Client: My starting design is a nanobody against the addiction module toxin RelE from unclassified Chloroflexota. How does it sit?

The target sequence: MSYNIKISRKAEKEIAHLPSKIRRQVVEKILSLENNPYSQDIKQLKGEKDAYRVDSGEYRILFYLDNQVKEVTIFRVKHRRDVYRNL

The nanobody sequence: EVQLVESGGGLVQAGESLRLSCAASGSLSSFWLVGWYRQPPGKQREGVAAITIQGVILYAESVKGRFAISKANAKNTVYLQMNSLRPEDTAVYYCKVSNNVGSYWGQGTQVTVSS

Computed backbone of the complex, before any changes:
Amino acid sequence: MSYNIKISRKAEKEIAHLPSKIRRQVVEKILSLENNPYSQDIKQLKGEKDAYRVDSGEYRILFYLDNQVKEVTIFRVKHRRDVYRNL
Amino acid sequence: EVQLVESGGGLVQAGESLRLSCAASGSLSSFWLVGWYRQPPGKQREGVAAITIQGVILYAESVKGRFAISKANAKNTVYLQMNSLRPEDTAVYYCKVSNNVGSYWGQGTQVTVSS
């Protein structure tokens, strides 16, 4: 395993409020980042240094990626419609 | 700063069971992830089972229905019950915990399943 994953308290709460099946799928996607955070489906966020997103169904998992210390920090988990509404 | 000590590994025959334990020096309730990983001979370390703080329990497909992860927060201990063991389950088994500071690994315990 190449990367350590941290989750912010806000993202923890967002995950906890997901419906059970969706919560499982999101957690599976988050853990998949341990081996390969540069999968085809990650995308860098505009206006954020070292911030990325990856999708699990209709939900976006937003994270910081620090390659020097091999860390992924999940900071938000939001429905993809809602990501743009909080701008 | 968190120390993890695995125990319960050993040599068993195919079809037998083992129970692994992982004692943590810190409170398990402070970790968003507690889990078991394994490294088979000559292969990459892979996830086996995990419990998250949201109560999600995950298993690798190869162990579903045979392995069960649990934790006892009062004892700061994570368990892995391994039933119906197969030769392909042979690996060094590691426990891991993660919080918002970092990830912490045990030194590993060897499990060998002979046919």
């Amino acid at each position: 395993m190449s990367y350590n994953i941290k989750i912010s308290r806000k993202a923890e709460k967002e995950i906890a409020h997901l419906p059970s099946k969706i919560r499982r799928q999101v957690v599976e996607k988050i853990l998949s980042l341990e081996n390969n955070p540069y999968s085809q489906d990650i995308k860098q966020l505009k206006g954020e240094k070292d911030a990325y997103r990856v999708d699990s169904g209709e939900y976006r998992i937003l994270f910081y990626l620090d390659n020097q210390v091999k860390e992924v920090t999940i900071f938000r988990v939001k429905h993809r419609r809602d990501v743009y509404r909080n701008l | 700063e968190v120390q993890l000590v695995e125990s319960g590994g050993g040599l068993v025959q195919a079809g037998e069971s083992l129970r692994l334990s992982c004692a943590a020096s810190g409170s398990l309730s402070s970790f968003w992830l507690v889990g078991w990983y394994r490294q088979p001979p000559g292969k990459q370390r892979e996830g086996v089972a995990a419990i998250t703080i949201q109560g999600v329990i995950l298993y690798a497909e190869s162990v579903k229905g045979r392995f069960a992860i649990s934790k006892a927060n009062a004892k700061n201990t994570v368990y892995l019950q391994m039933n119906s063991l197969r030769p392909e389950d042979t690996a060094v088994y590691y426990c891991k915990v993660s919080n918002n500071v970092g990830s912490y690994w045990g030194q590993g315990t060897q499990v060998t399943v002979s046919s």

Consultant: All structures and binding effects here are computed, not measured. Numbering is sequential along each chain, with no antibody scheme.

In CDR1, W32 lies against target I5, I7, E12 and L31 and hydrogen-bonds to the I5 backbone, while L33 also meets L31. CDR2 covers a helical surface: T52 rests on target V27, I53 on E12, Q54 on I15, A16 and R23, V56 on R23, R24 and V27, and L58 on R24 and E28. The I57 backbone hydrogen-bonds to target R24. Framework Y37 and CDR3 K96 hold target E34 by a hydrogen bond and a salt bridge, and S103 touches target N4.

This is our reference until a variant surpasses it.

Client: What does Q54M+V56T do?

Consultant: Computed binding goes down. Methionine cannot make the glutamine's hydrogen bond to the target E12 backbone, and it also leaves R23. T56 gains a hydrogen bond to target R23 but loses V27. Binder N100 forms new hydrogen bonds with target K6 and I7, apparently too little to offset these losses and thinner packing elsewhere.

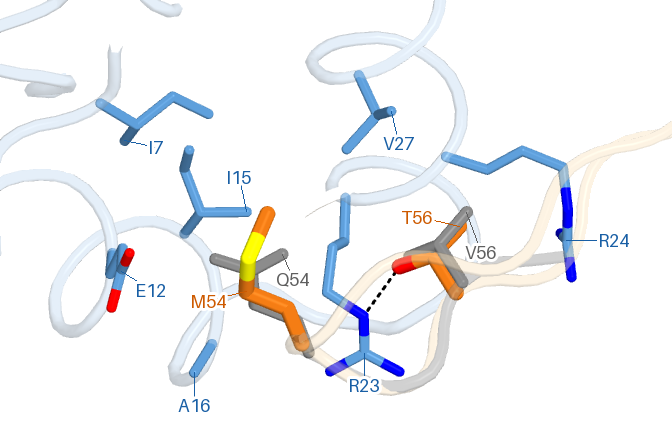
Q54M+V56T near target E12, R23 and V27, with old side chains gray, new ones orange and target residues blue. In every panel, a dashed line is a polar contact in that particular model; the text goes by what most predictions agree on, which may be fewer bonds.

Client: And Q54M+S98A+N100S?

Consultant: This variant is predicted to bind better and becomes the reference. M54 lies against target A16 and R23, and binder I53 extends onto I15 and A16. That nonpolar packing may outweigh the lost hydrogen bonds from positions 54 and 32. In CDR3, A98 and S100 only graze the target, like their predecessors, and no single change can take the credit.

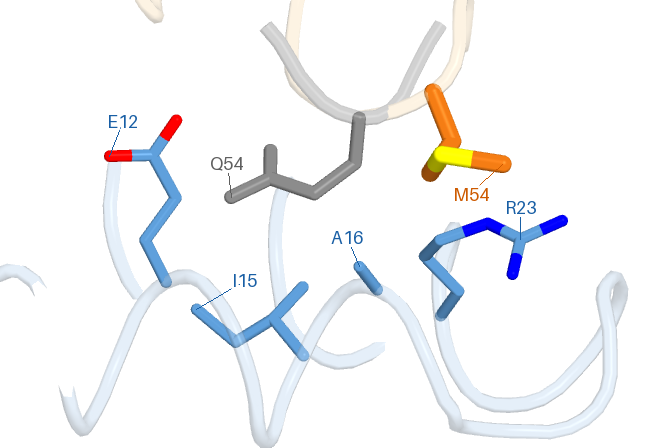
Q54M beside target E12, I15, A16 and R23.

Client: How about T52S+I53E+I57V?

Consultant: It is predicted to impair binding severely, leaving no reliable placement on the target. Serine lacks a methyl group to offer target V27, and glutamate would bring negative charge beside target E12. Both are plausible causes. I57 bonded through its backbone, which valine could also do.

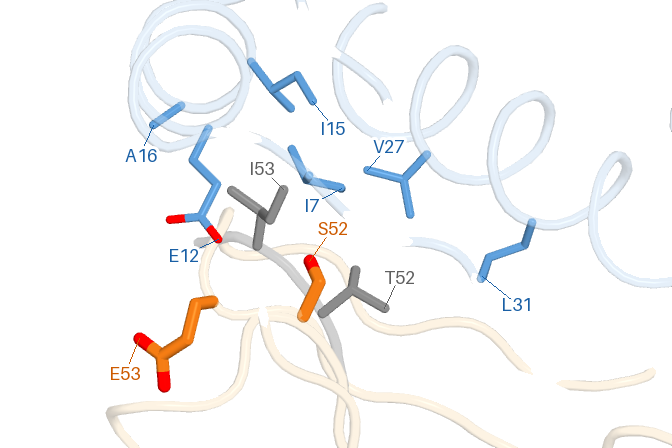
I53E and T52S near target E12, I15, A16 and V27.

Client: What happens with W32I+T52P?

Consultant: Computed binding drops sharply, and the docking becomes uncertain. Isoleucine probably cannot span target I5, I7 and L31 as the broad tryptophan ring does. Proline may also distort CDR2 where it meets target V27.

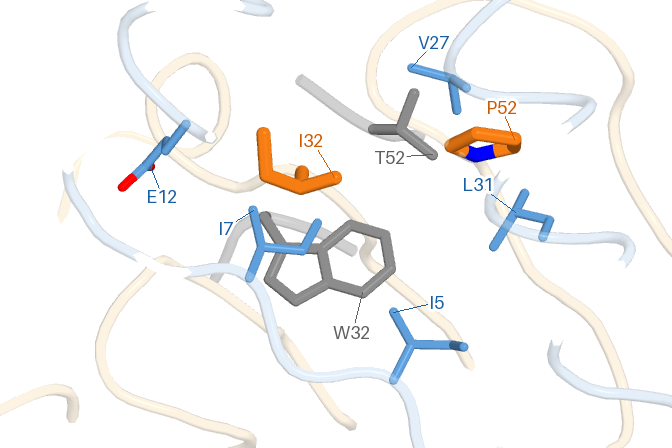
W32I and T52P with target I5, I7, V27 and L31.

Client: And T52K+I53L?

Consultant: The pair is predicted to be very harmful, with no trustworthy arrangement of the complex. A long, charged lysine seems ill suited to nonpolar target V27, and leucine reshapes the side chain covering target E12, I15 and A16.

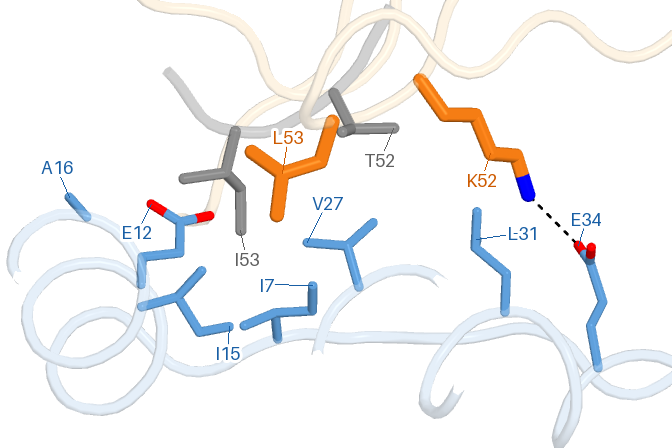
I53L and T52K near target E12, I15, A16 and V27.

Client: What about I53L+N99Y+S100K?

Consultant: It is predicted to bind far worse. L53 keeps target E12 and I15 but loses A16, and Y99 finds no stable partner. K100 lands near target R9, so repulsion between positive charges may contribute. Binder L58 reaching target L31 does not compensate.

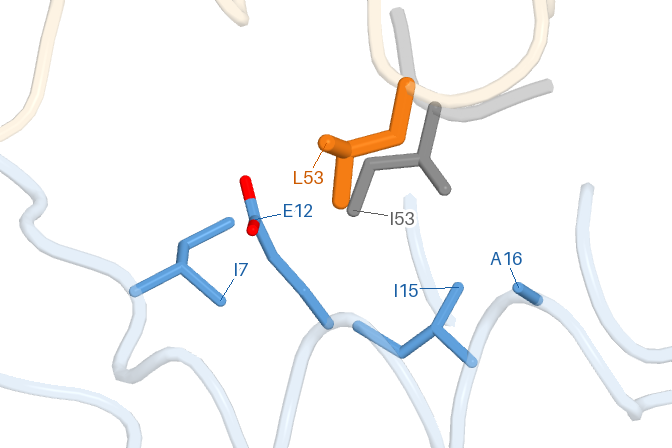
I53L beside target E12, I15 and A16.

Client: How does T52V+L58I+K96Y fare?

Consultant: Computed binding falls. V52 keeps target V27, while I58 trades target R24 for L31, which binder L33 no longer touches. Tyrosine at 96 gives up the salt bridge to target E34 and only brushes N4 and I5, a likely cost.

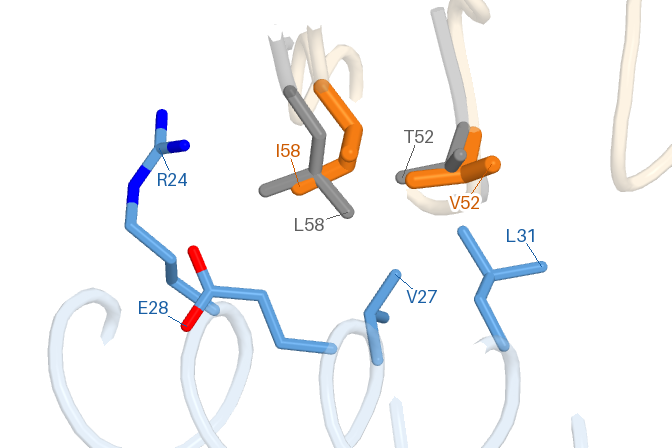
L58I and T52V with target R24, V27, E28 and L31.

Client: And T52I+V101I?

Consultant: These changes are predicted to impair binding. The larger I52 reaches target L31 as well as V27, but binder L33 loses L31 and L58 loses V27. The extra bulk may displace its neighbors. Position 101 stays at the fringe of target K6.

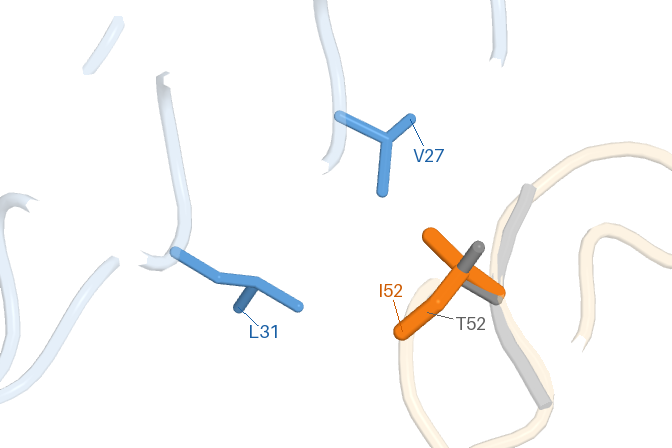
T52I beside target V27 and L31.

Client: What does S30R+N99S do?

Consultant: Computed binding goes up, and both changes enter the reference. The contacts do not explain it: position 30 in CDR1 has no lasting target contact before or after, and S99 merely skims target I5, K6 and now I7.

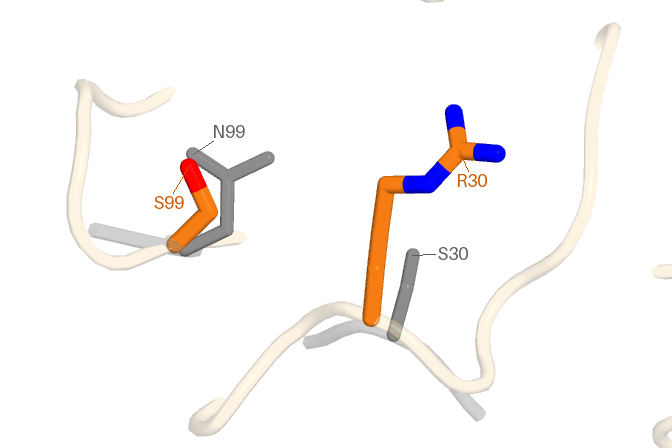
N99S and S30R, with no target residue near enough to draw.

Client: How about K96S+G102L?

Consultant: This variant is predicted to bind much worse and has no dependable docked position. Serine is too short and lacks the charge to form a salt bridge with target E34. Replacing the glycine near target K6 may also restrict the shape of CDR3.

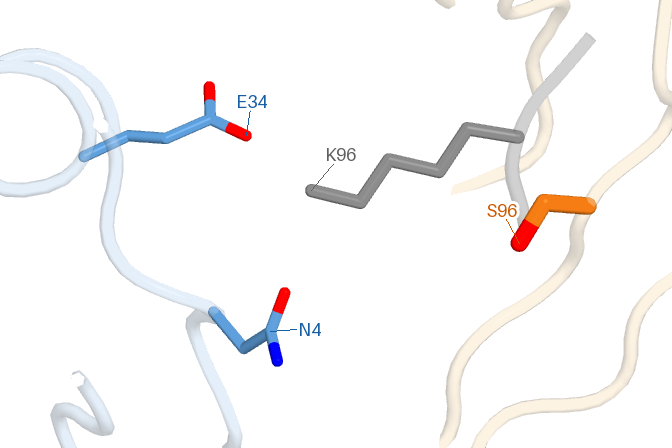
K96S with target N4 and E34.

Client: And T52V+V56T+S103T?

Consultant: Together they are predicted to improve binding, giving a new reference. V52 offers target V27 a wholly nonpolar side chain of threonine's size. T56 adds a hydrogen bond to target R23 while still resting on R24, and T103 turns a glancing contact with target N4 into packing. T52V and V56T each appeared in a variant that lost ground, so accompanying changes evidently matter.

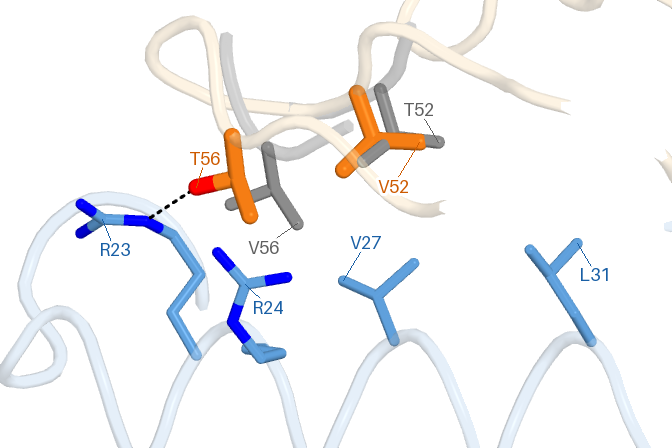
V56T and T52V near target R23, R24 and V27.

Client: What about I57L+S99I?

Consultant: The pair is predicted to be harmful. L57 loses the backbone hydrogen bond to target R24, suggesting that a side chain can influence how its backbone is presented. I99 drifts from target K6 and I7, and binder T103 comes off target N4.

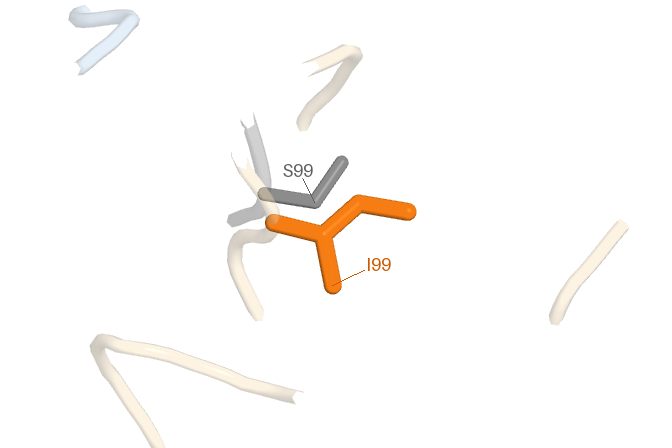
S99I, with no target residue within drawing range.

Client: How does I57V+A98V+S100Q fare?

Consultant: Computed binding goes down steeply. V57 keeps the hydrogen bond to target R24, and V98 still grazes target I5. Q100 exchanges serine's packing against target R9 for a hydrogen bond to E12. That modest shift does not explain so large a drop.

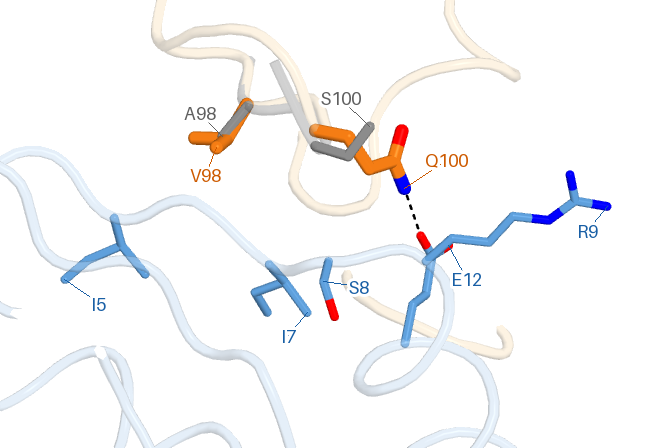
S100Q and A98V with target I5, R9 and E12.

Client: And I53Y+L58P+S100A?

Consultant: It is predicted to impair binding greatly, and the complex no longer settles convincingly. Tyrosine may be too large for the spot at target E12, I15 and A16. Proline could disturb the binder strand facing target E28, and alanine removes a hydroxyl near target R9.

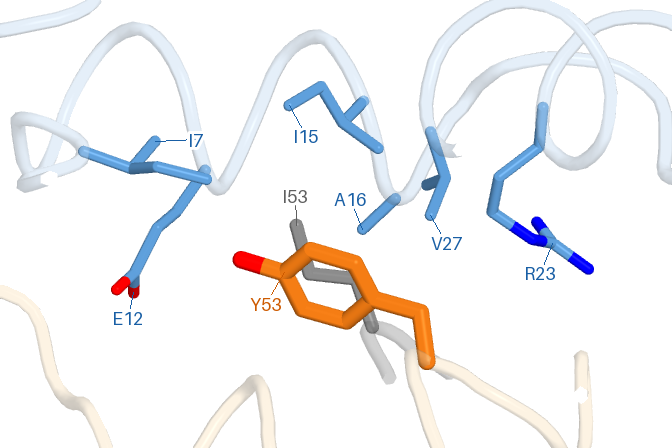
I53Y near target E12, I15 and A16.

Client: What happens with L58N+K96R+V101D?

Consultant: The variant is predicted to bind worse. R96 preserves the salt bridge to target E34, while D101 leaves K6. Polar N58 moves from target E28 to L31, which binder W32 and L33 both lose. Poorer nonpolar cover of that leucine may be the cost, despite a new hydrogen bond from framework Q44 to target S2.

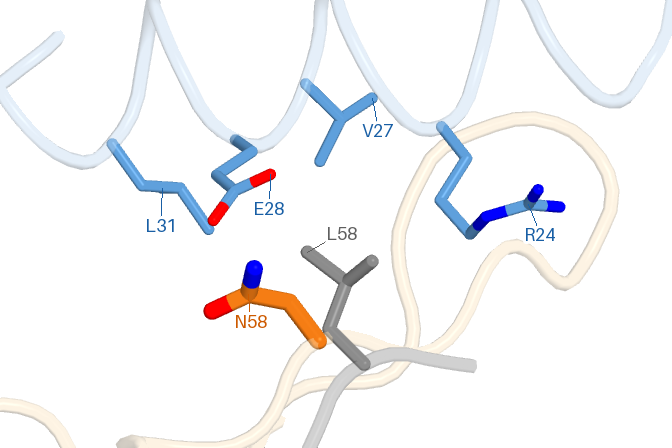
L58N beside target E28 and L31.

Client: How about K96R+S99D+S100E?

Consultant: Computed binding declines. R96 again pairs with target E34, but binder Y37 loses its hold there, and T103 leaves target N4. D99 has no consistent contact. E100 might look attractive beside positively charged target R9, yet it only brushes that residue and forms no salt bridge.

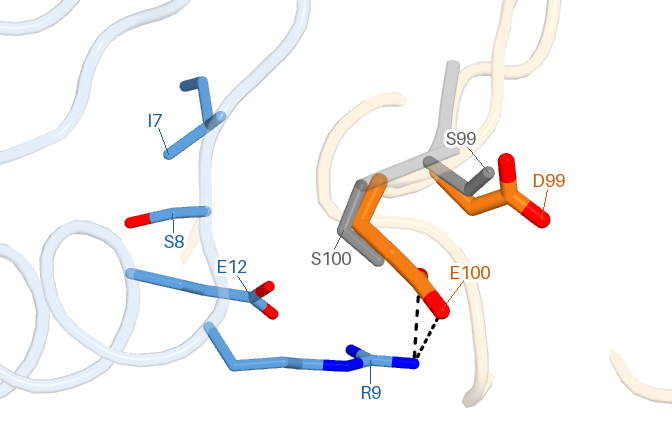
S100E and S99D near target I7, R9 and E12.

Client: And M54Y+T56I+V101I?

Consultant: These are predicted to be very harmful. Y54 keeps target A16 but loses R23, and I56 has no hydroxyl to hydrogen-bond to R23. Binder I53 also slips off target A16, and W32 off E12, so the bulkier CDR2 may seat poorly. I101 remains marginal at target K6.

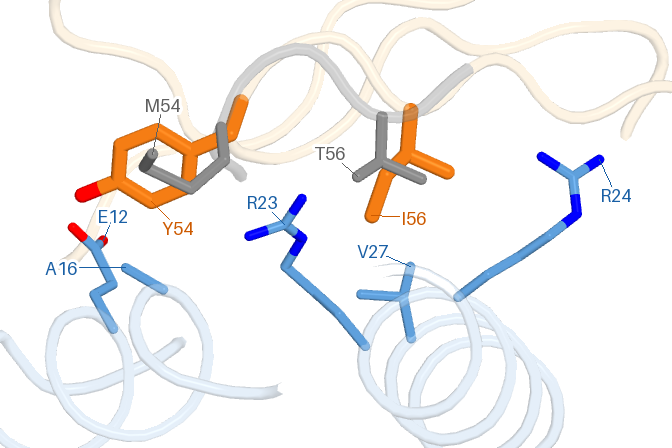
T56I and M54Y with target A16, R23 and R24.

Client: What does I53D+L58E+S100K do?

Consultant: Computed binding plunges, with no credible binding position. Each change probably brings like charges together: D53 by target E12, E58 by target E28 and K100 by target R9. The acidic pair also removes nonpolar packing from CDR2.

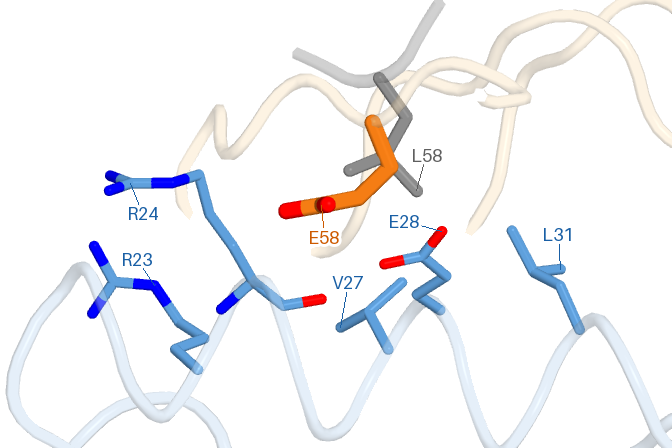
L58E near target R24, V27, E28 and L31.

Client: Which design comes out best overall?

Consultant: The one carrying S30R+T52V+Q54M+V56T+S98A+N99S+N100S+S103T. It is predicted to bind far better than the start, and its interface is modelled with confidence.

Its sequence: EVQLVESGGGLVQAGESLRLSCAASGSLSRFWLVGWYRQPPGKQREGVAAIVIMGTILYAESVKGRFAISKANAKNTVYLQMNSLRPEDTAVYYCKVASSVGTYWGQGTQVTVSS

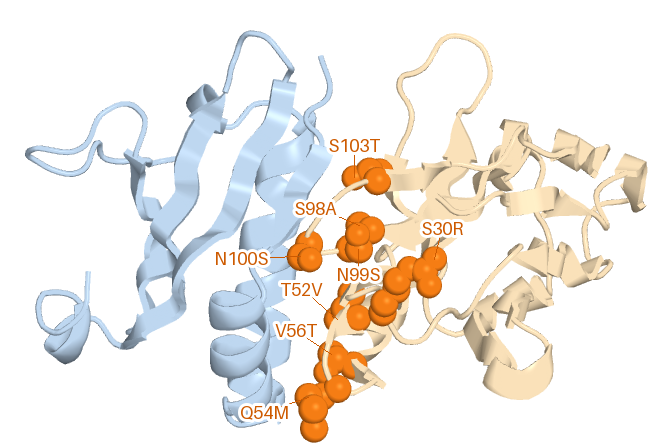
The whole final complex, with the target pale blue, the binder pale orange and side chains that differ from the start as orange spheres.

Client: So what does this target want from a binder?

Consultant: Changes always came in groups, so advice on single positions is inference. The predictions favor a closely fitted nonpolar core: broad W32 over target I5, I7 and L31, L33 on L31, compact V52 on V27, I53 across E12, I15 and A16, and flexible M54 on A16 and R23, with L58 against E28.

Around it they favor polar anchors: the T56 hydroxyl to target R23, the I57 backbone to R24, and Y37 with positively charged K96 at E34. Small residues suit binder positions 98 to 100, with S100 against target R9, and T103 suits target N4.

They disfavor shrinking W32, adding bulk at binder positions 52 to 54, putting proline in CDR2 and losing the salt bridge to target E34. They also argue against acidic side chains facing target E12 or E28, and against lysine beside target R9.